# Mutating a helical minibinder against an EthD domain protein

The target is an EthD domain-containing protein from the fungal family Nectriaceae, and the sequence used here may cover just one domain of it.

Target sequence: MPYHVLMLGYRKPTLSPEEFYTHYENIHIPLVKSLAGASFPMLHTRRYIQRFGAKERGDNFPALLLSGSQQDFDYDVIIELSFESEAAFYKFGNIMAEPDVQAIVAGDCDKFMDQVRSKAAVLSSIETTMVES

The binding site is mostly helical. It combines hydrophobic side chains (I27, P30, L31, L35, V101, I104) with polar and charged ones (H23, S34, E98, D100, D108, K111).

The starting design is a 94-residue minibinder: SLERLLESIADLLAHAYAMIKKSGEGIPDDDIDELKDFAEKMVENPFEMSIEELEKIIKLLEKLIKKLKKERIRRFLKHIIKLLKTAIEKKKKQ

Computed backbone of the complex, before any changes:
Amino acid sequence: MPYHVLMLGYRKPTLSPEEFYTHYENIHIPLVKSLAGASFPMLHTRRYIQRFGAKERGDNFPALLLSGSQQDFDYDVIIELSFESEAAFYKFGNIMAEPDVQAIVAGDCDKFMDQVRSKAAVLSSIETTMVES
Amino acid sequence: SLERLLESIADLLAHAYAMIKKSGEGIPDDDIDELKDFAEKMVENPFEMSIEELEKIIKLLEKLIKKLKKERIRRFLKHIIKLLKTAIEKKKKQ
């Protein structure tokens, strides 16, 4: 049975959304993939909240909302992981917890992620409906 | 940015040294010492590294990969090489 995890990620306050995106995509994800090898999740999705502003103006980068409040969308990224099984998820977790791997990954997280705020939950399913063309 | 990339590379090189040294792989002391020296130099002065120096680091890492058996370490070094190549390309555009 596939095993799915949802995470909410928060950028470090000193970073713009663009800096957060760039580090996550170009440095962090490839780093984790290099360390995990075959144990890397089958699916690792990052969905970034669109924010606006400029760092030089001292803006706080509010979310571009269609409804709801800024508090409702205080995270910067929604992350979805999918594994072929719960056992595969724990295998990945065990690799990430190895002391030398953990030191590397946590050290990189400290460059861009507000880790104290991070949240994770297990998803019961992921369902997708596609419009046929 | 180039600045964040170079700082990341510096930290990763220091970790590579520690990982290889702990690995018990029979890597020649000269190669280990060269990696340590580059890691220390880059941690201290990441933005003062020349393109030539970055290319020397790539060649050292390629040499180490050929000598290493542990696949995780080999993959990690290959990743650092990719970051170094990206950094070189960014420096050429300055």

The binder meets the site with helices 1 and 4. Helix 1 presents R4, S8, D11, L12 and H15, while helix 4 presents R72, R75, F76 and H79.

All structures and outcomes here come from computation, with no affinity measured. Each candidate is made from the running best, initially the starting design, and compared with it. Mutations always refer to the binder.

## Candidate 1: R4G/L83G

R4G/L83G is a far poorer predicted binder. In helix 1, R4 hydrogen-bonds to target H23 and the backbone of target K111. Glycine keeps no stable contact, and binder D11 also stops packing against K111. In helix 4, L83 gives up only a glancing contact with target N26. Glycine tends to destabilize helices, so either mutation may cost more than its contacts suggest.

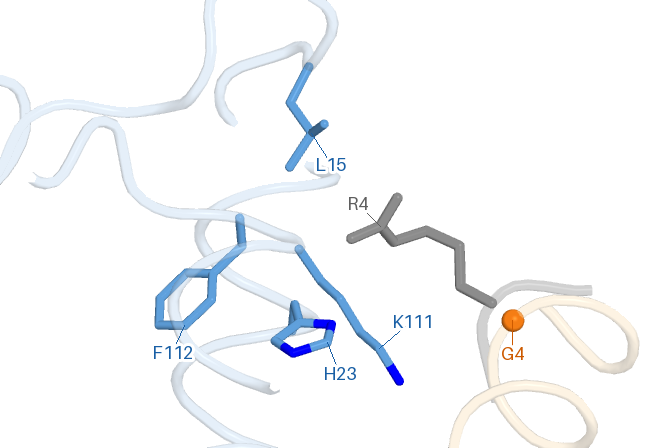
R4G beside target L15, H23, K111 and F112, with the old side chain in gray, the new one in orange and target residues in blue. The close-ups each come from a single predicted structure, whose polar contacts are dashed; the description keeps to bonds found in a majority of the models.

## Candidate 2: R4F/F76E

R4F/F76E is predicted to diminish binding greatly, and the complex cannot be modelled reliably. In the running best, F76 of helix 4 rests against target L31, L35 and I104, a hydrophobic patch that probably suits a charged glutamate poorly. Phenylalanine at position 4 also lacks arginine's hydrogen-bonding groups, so both mutations may contribute.

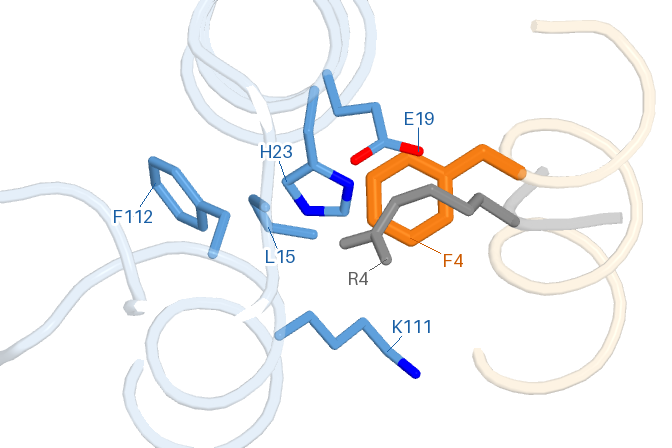
R4F with target L15, E19, H23, K111 and F112.

## Candidate 3: E7L/R75E

With E7L/R75E, the design becomes a much poorer predicted binder. R75, in helix 4, hydrogen-bonds to the backbone of target S34 and L35 and lies against S34 and G37. Glutamate cannot donate such bonds and merely grazes S34. In helix 1, E7L removes only a faint contact with target K111, which makes R75E the likelier cause.

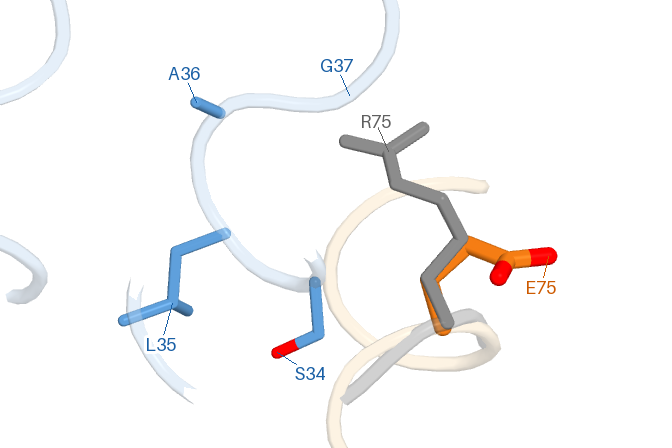
R75E next to target S34, L35, A36 and G37.

## Candidate 4: R4M/R72K

R4M/R72K is predicted to diminish binding sharply. M4 trades arginine's hydrogen bonds for packing against target L15 and H23. In helix 4, R72 forms a salt bridge with target E98, hydrogen-bonds to the L35 backbone, and lies along L35 and V101. Lysine pairs with target E98 and D100 but loses the rest, while binder M19 gains contact with D100. Positive charge alone may not replace arginine's reach and flat guanidinium group.

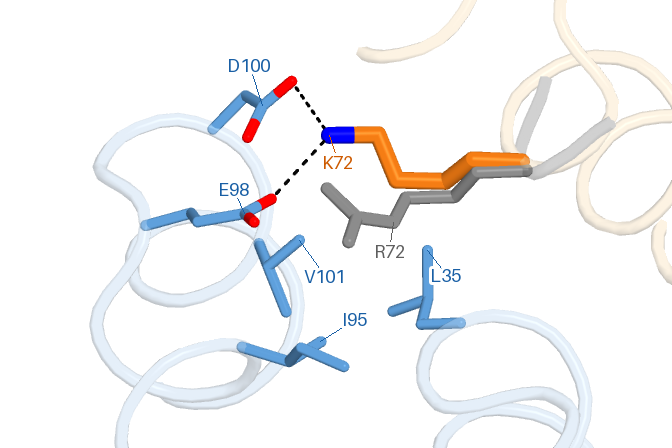
R72K among target L35, I95, E98, D100 and V101.

## Candidate 5: R4M/L12F

R4M/L12F is a better predicted binder. In helix 1, L12 touches only target L31, whereas F12 extends across I27, L31, I104 and D108. M4 again meets target L15 and H23, and binder H79 exchanges its contact with target S34 for a hydrogen bond to the I27 backbone.

The aromatic ring plausibly fills space that leucine leaves open. Since candidate 4 also carries R4M, the difference between the two lies at positions 12 and 72, and the value of M4 itself is unresolved. Both mutations enter the running best.

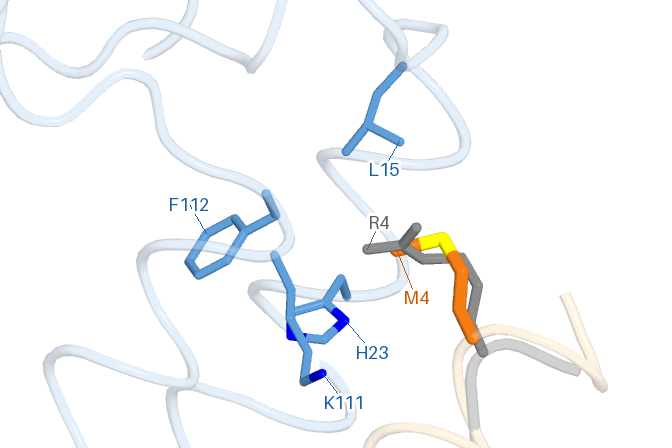
R4M with target L15, H23, K111 and F112.

## Candidate 6: D11K/F76K

D11K/F76K gives a far poorer predicted binder with no dependable bound structure. D11, in helix 1, forms a salt bridge with target K111, so lysine there would bring like charges together. K76 would put a charge against target L31, L35 and I104. Either change could explain the loss.

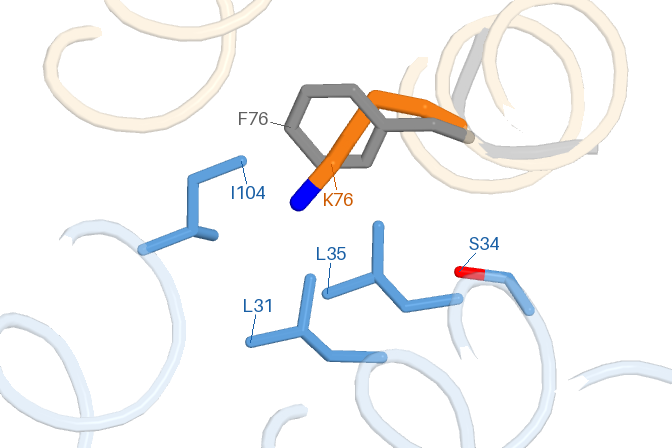
F76K, with the variant laid onto the earlier design's pose, near target L31, S34, L35 and I104.

## Candidate 7: F12M/R72K

Together, F12M/R72K are predicted to diminish binding greatly. M12 retains only target L31, and binder H79 returns from the I27 backbone to S34. K72 pairs with target E98 and D100 and touches V101, but lets go of L35. Reduced packing and the missing backbone bonds probably outweigh the added salt bridge.

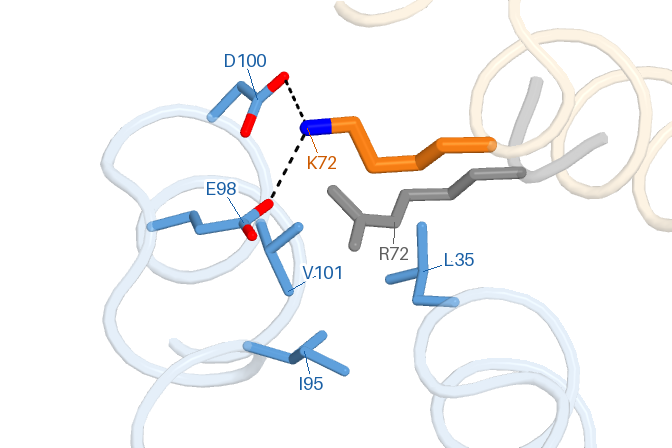
R72K beside target L35, I95, E98, D100 and V101.

## Candidate 8: K22N/R75Q

K22N/R75Q is a much poorer predicted binder. Position 22, in helix 1, has no lasting target contact before or after. Q75 still rests against target S34 but loses G37 and the backbone bonds to S34 and L35. Glutamine can donate hydrogen bonds, yet it may be too short to make these.

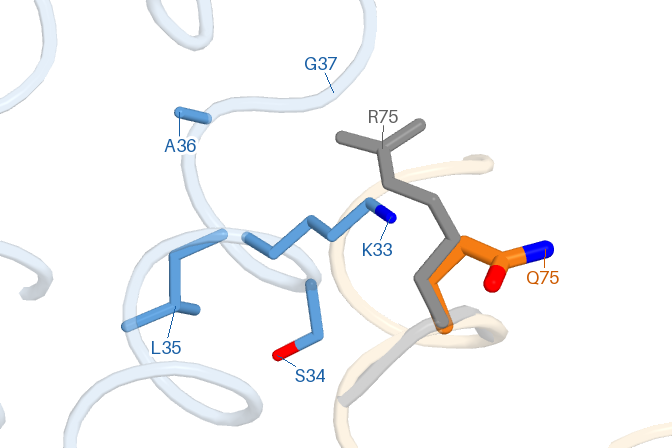
R75Q with target K33, S34, L35, A36 and G37.

## Candidate 9: S8Y/F76W

S8Y/F76W is predicted to diminish binding severely, leaving the binder's placement uncertain. In the running best, the small S8 of helix 1 sits against target I27, and F76 against L31, L35 and I104. Both replacements are larger, so crowding is a reasonable guess.

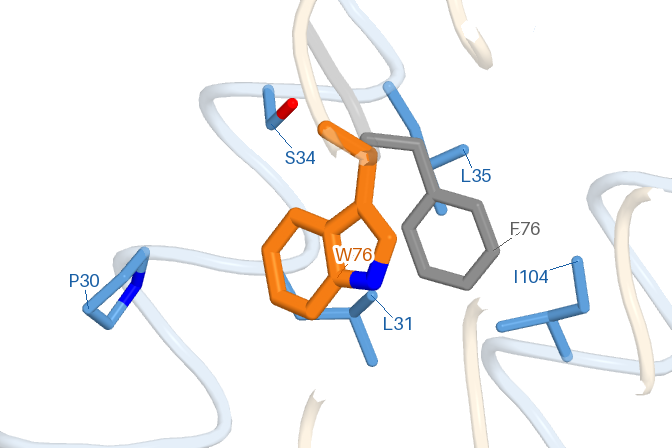
F76W near target P30, L31, S34, L35 and I104.

## Candidate 10: L5I/F12L

L5I/F12L yields a poorer predicted binder. L12 keeps target L31 but loses I27, I104 and D108. In helix 1, L5 packs against target I27, which the β-branched isoleucine only brushes. Binder M4 also loses target L15, and H79 shifts from the I27 backbone to S34. Looser packing around I27 may underlie the decline.

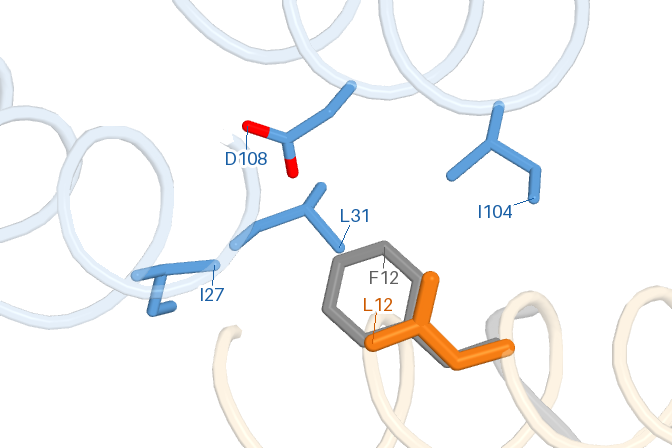
F12L among target I27, L31, I104 and D108.

## Candidate 11: S8L/R72W

S8L/R72W is a far poorer predicted binder. W72 lies against target L35, D100, V101 and I104, but forfeits the E98 salt bridge and the L35 backbone bond. L8 still touches target I27, while its neighbors M4 and L5 lose their packing.

Binder M19 gains contact with target D100 and I104, and R75 adds a backbone hydrogen bond to S34. The added bulk may tilt the binder, with the new contacts failing to make up for the old.

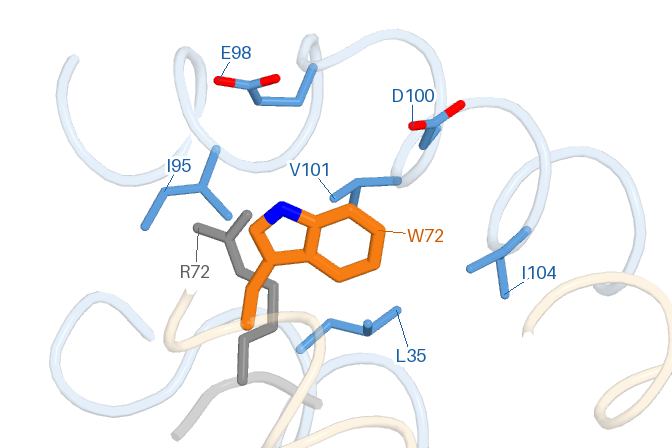
R72W with target L35, I95, E98, D100, V101 and I104.

## Candidate 12: F12W/R75Y

F12W/R75Y is predicted to diminish binding greatly, and no trustworthy arrangement of the complex emerges. Tryptophan may overfill the space F12 occupies between target I27, L31, I104 and D108. Tyrosine, meanwhile, is unlikely to reproduce R75's bonds to the target backbone.

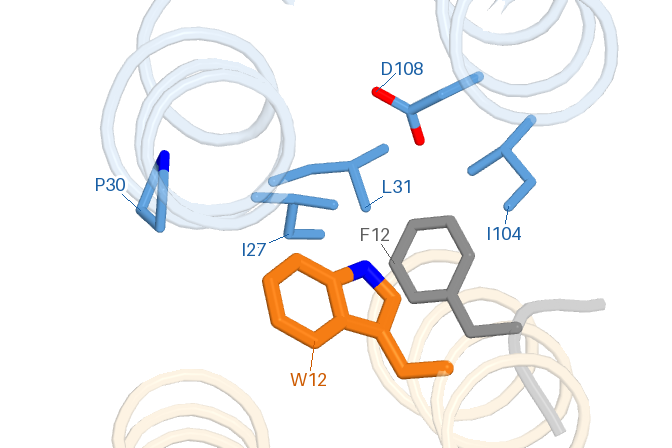
F12W beside target I27, P30, L31, I104 and D108.

## Candidate 13: A18Q/K56E

A18Q/K56E leaves predicted binding about the same. Neither position 18 in helix 1 nor position 56 in helix 3 engages the target steadily, before or after mutation, which probably explains the tolerance. The mutations are not carried forward.

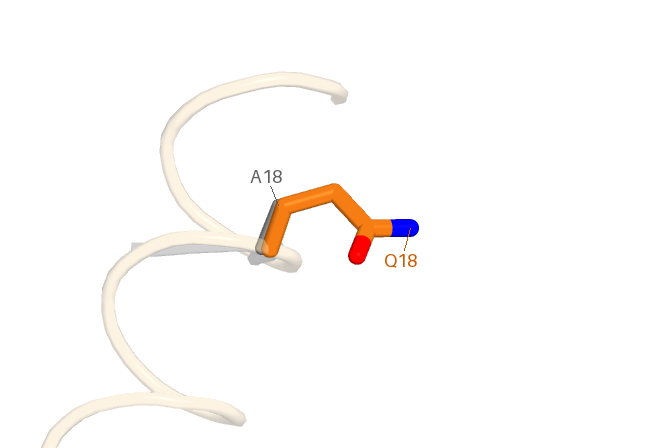
A18Q, with no target residue close enough to be drawn.

## Candidate 14: E7I/F12L

E7I/F12L is a poorer predicted binder. Position 7 only skims target K111 with either side chain. L12 again retains just target L31, and binder H79 swaps its I27 backbone bond for contact with S34. The similar decline in candidate 10 points to the shared F12L as the likely cause.

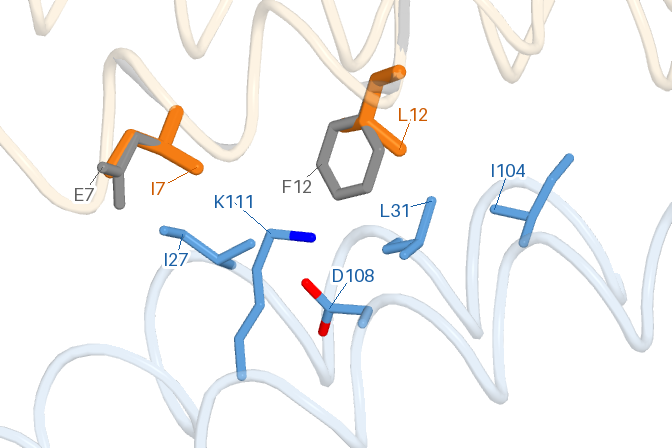
F12L and E7I with target I27, L31, I104, D108 and K111.

## Candidate 15: H15S/R75Q

H15S/R75Q is predicted to diminish binding sharply. In helix 1, H15 covers target A103 and I104, while the smaller serine reaches only I104. Q75 touches target S34 without arginine's backbone bonds. The echo of candidate 8 suggests that those bonds matter, although H15S may add to the loss.

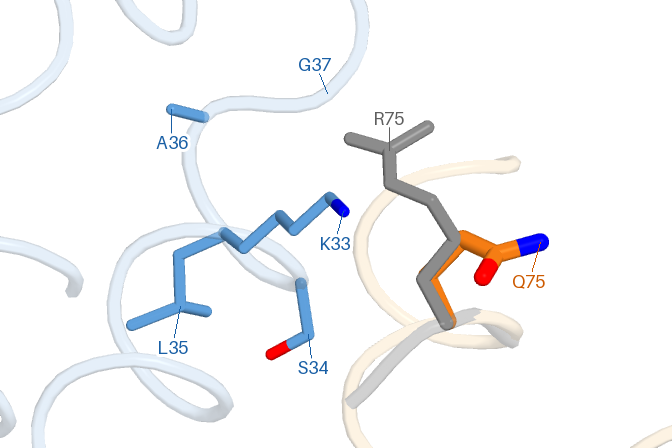
R75Q next to target K33, S34, L35, A36 and G37.

## Candidate 16: D11G/F12W

D11G/F12W makes a much poorer predicted binder whose position on the target is unresolved. Glycine removes the carboxylate that pairs with target K111 and may loosen helix 1. Tryptophan may again be too large for position 12, but as in candidate 12, its effect cannot be separated from its partner's.

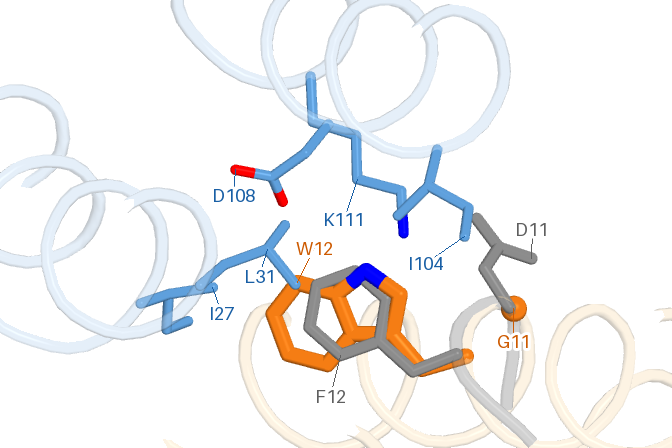
F12W and D11G near target I27, L31, I104, D108 and K111.

## Candidate 17: E7S/H79L

E7S/H79L is predicted to boost binding. S7 hydrogen-bonds to target K111, which E7 scarcely reaches. In helix 4, L79 gives up histidine's bond to the target I27 backbone, keeps P30 and L31, and adds S34. Leucine plausibly suits this largely nonpolar surface, though the gain could come from either mutation. Both join the running best.

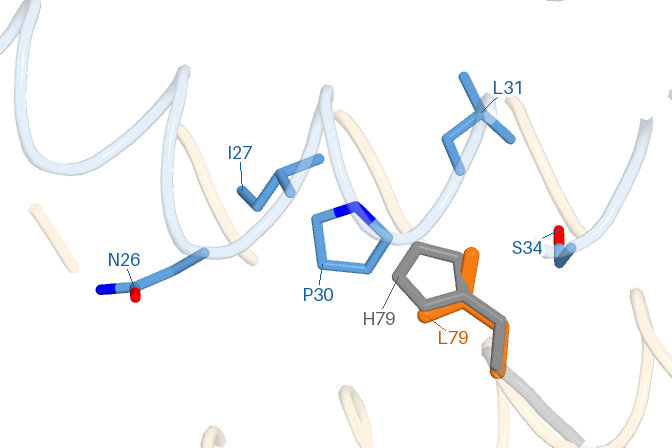
H79L with target N26, I27, P30, L31 and S34.

## Candidate 18: R75I/L79F

R75I/L79F is a far poorer predicted binder. I75 touches target S34, but its side chain cannot hydrogen-bond to the backbone. F79 keeps target P30 and L31 while losing S34, and binder R72 loses both its bond to L35 and its packing there. Helix 4 appears to lose much of its hold around target S34 and L35.

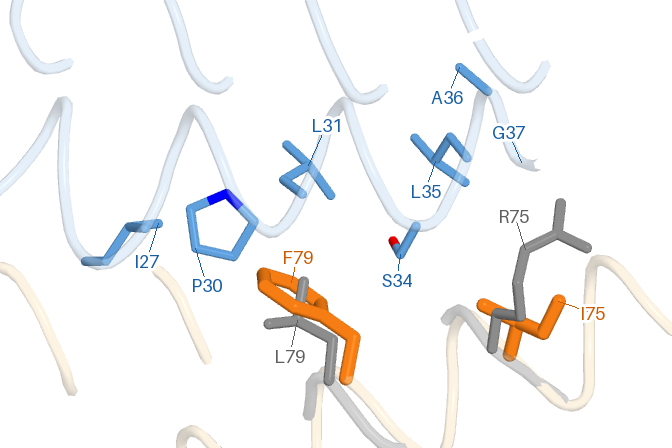
L79F and R75I beside target I27, P30, L31, S34, L35, A36 and G37.

## The final design: R4M/E7S/L12F/H79L

Candidate 17 is the best overall. It is a far better predicted binder than the starting design, and its interface is modelled with confidence.

Final sequence: SLEMLLSSIADFLAHAYAMIKKSGEGIPDDDIDELKDFAEKMVENPFEMSIEELEKIIKLLEKLIKKLKKERIRRFLKLIIKLLKTAIEKKKKQ

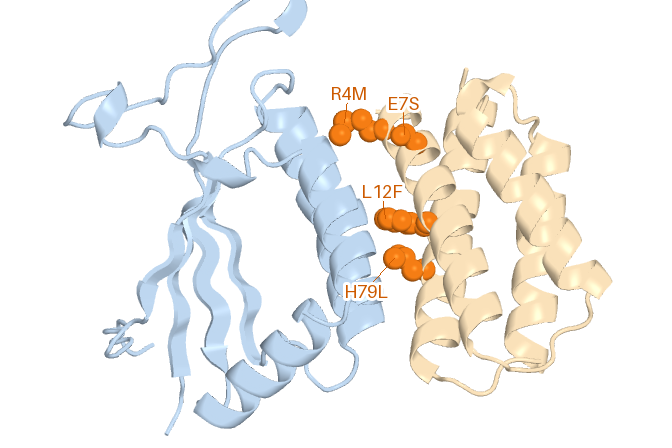
The whole final complex, with the target in pale blue, the binder in pale orange and the side chains changed by R4M/E7S/L12F/H79L as orange spheres.

## What this target wants from a binder

The predictions favor a hydrophobic center, with binder F12, F76 and L79 gathered around target L31 and reaching I27, P30, L35 and I104. Beside it, they favor arginines at 72 and 75, which bond to the target backbone around S34 and L35, with R72 also pairing with E98.

Along helix 1, the favored design offers target K111 an acidic D11 and a small, polar S7. Binder M4 covers target L15 and H23, L5 and S8 meet I27, and H15 rests on A103 and I104.

Because the mutations come in pairs, preferences at single positions remain inferences. The predictions argue against replacing either arginine, putting a charge at 76, removing the acid at 11 or introducing glycine into the interface helices. They also favor a close fit in size: a small residue at 8, phenylalanine over leucine or methionine at 12, and phenylalanine over tryptophan at both 12 and 76.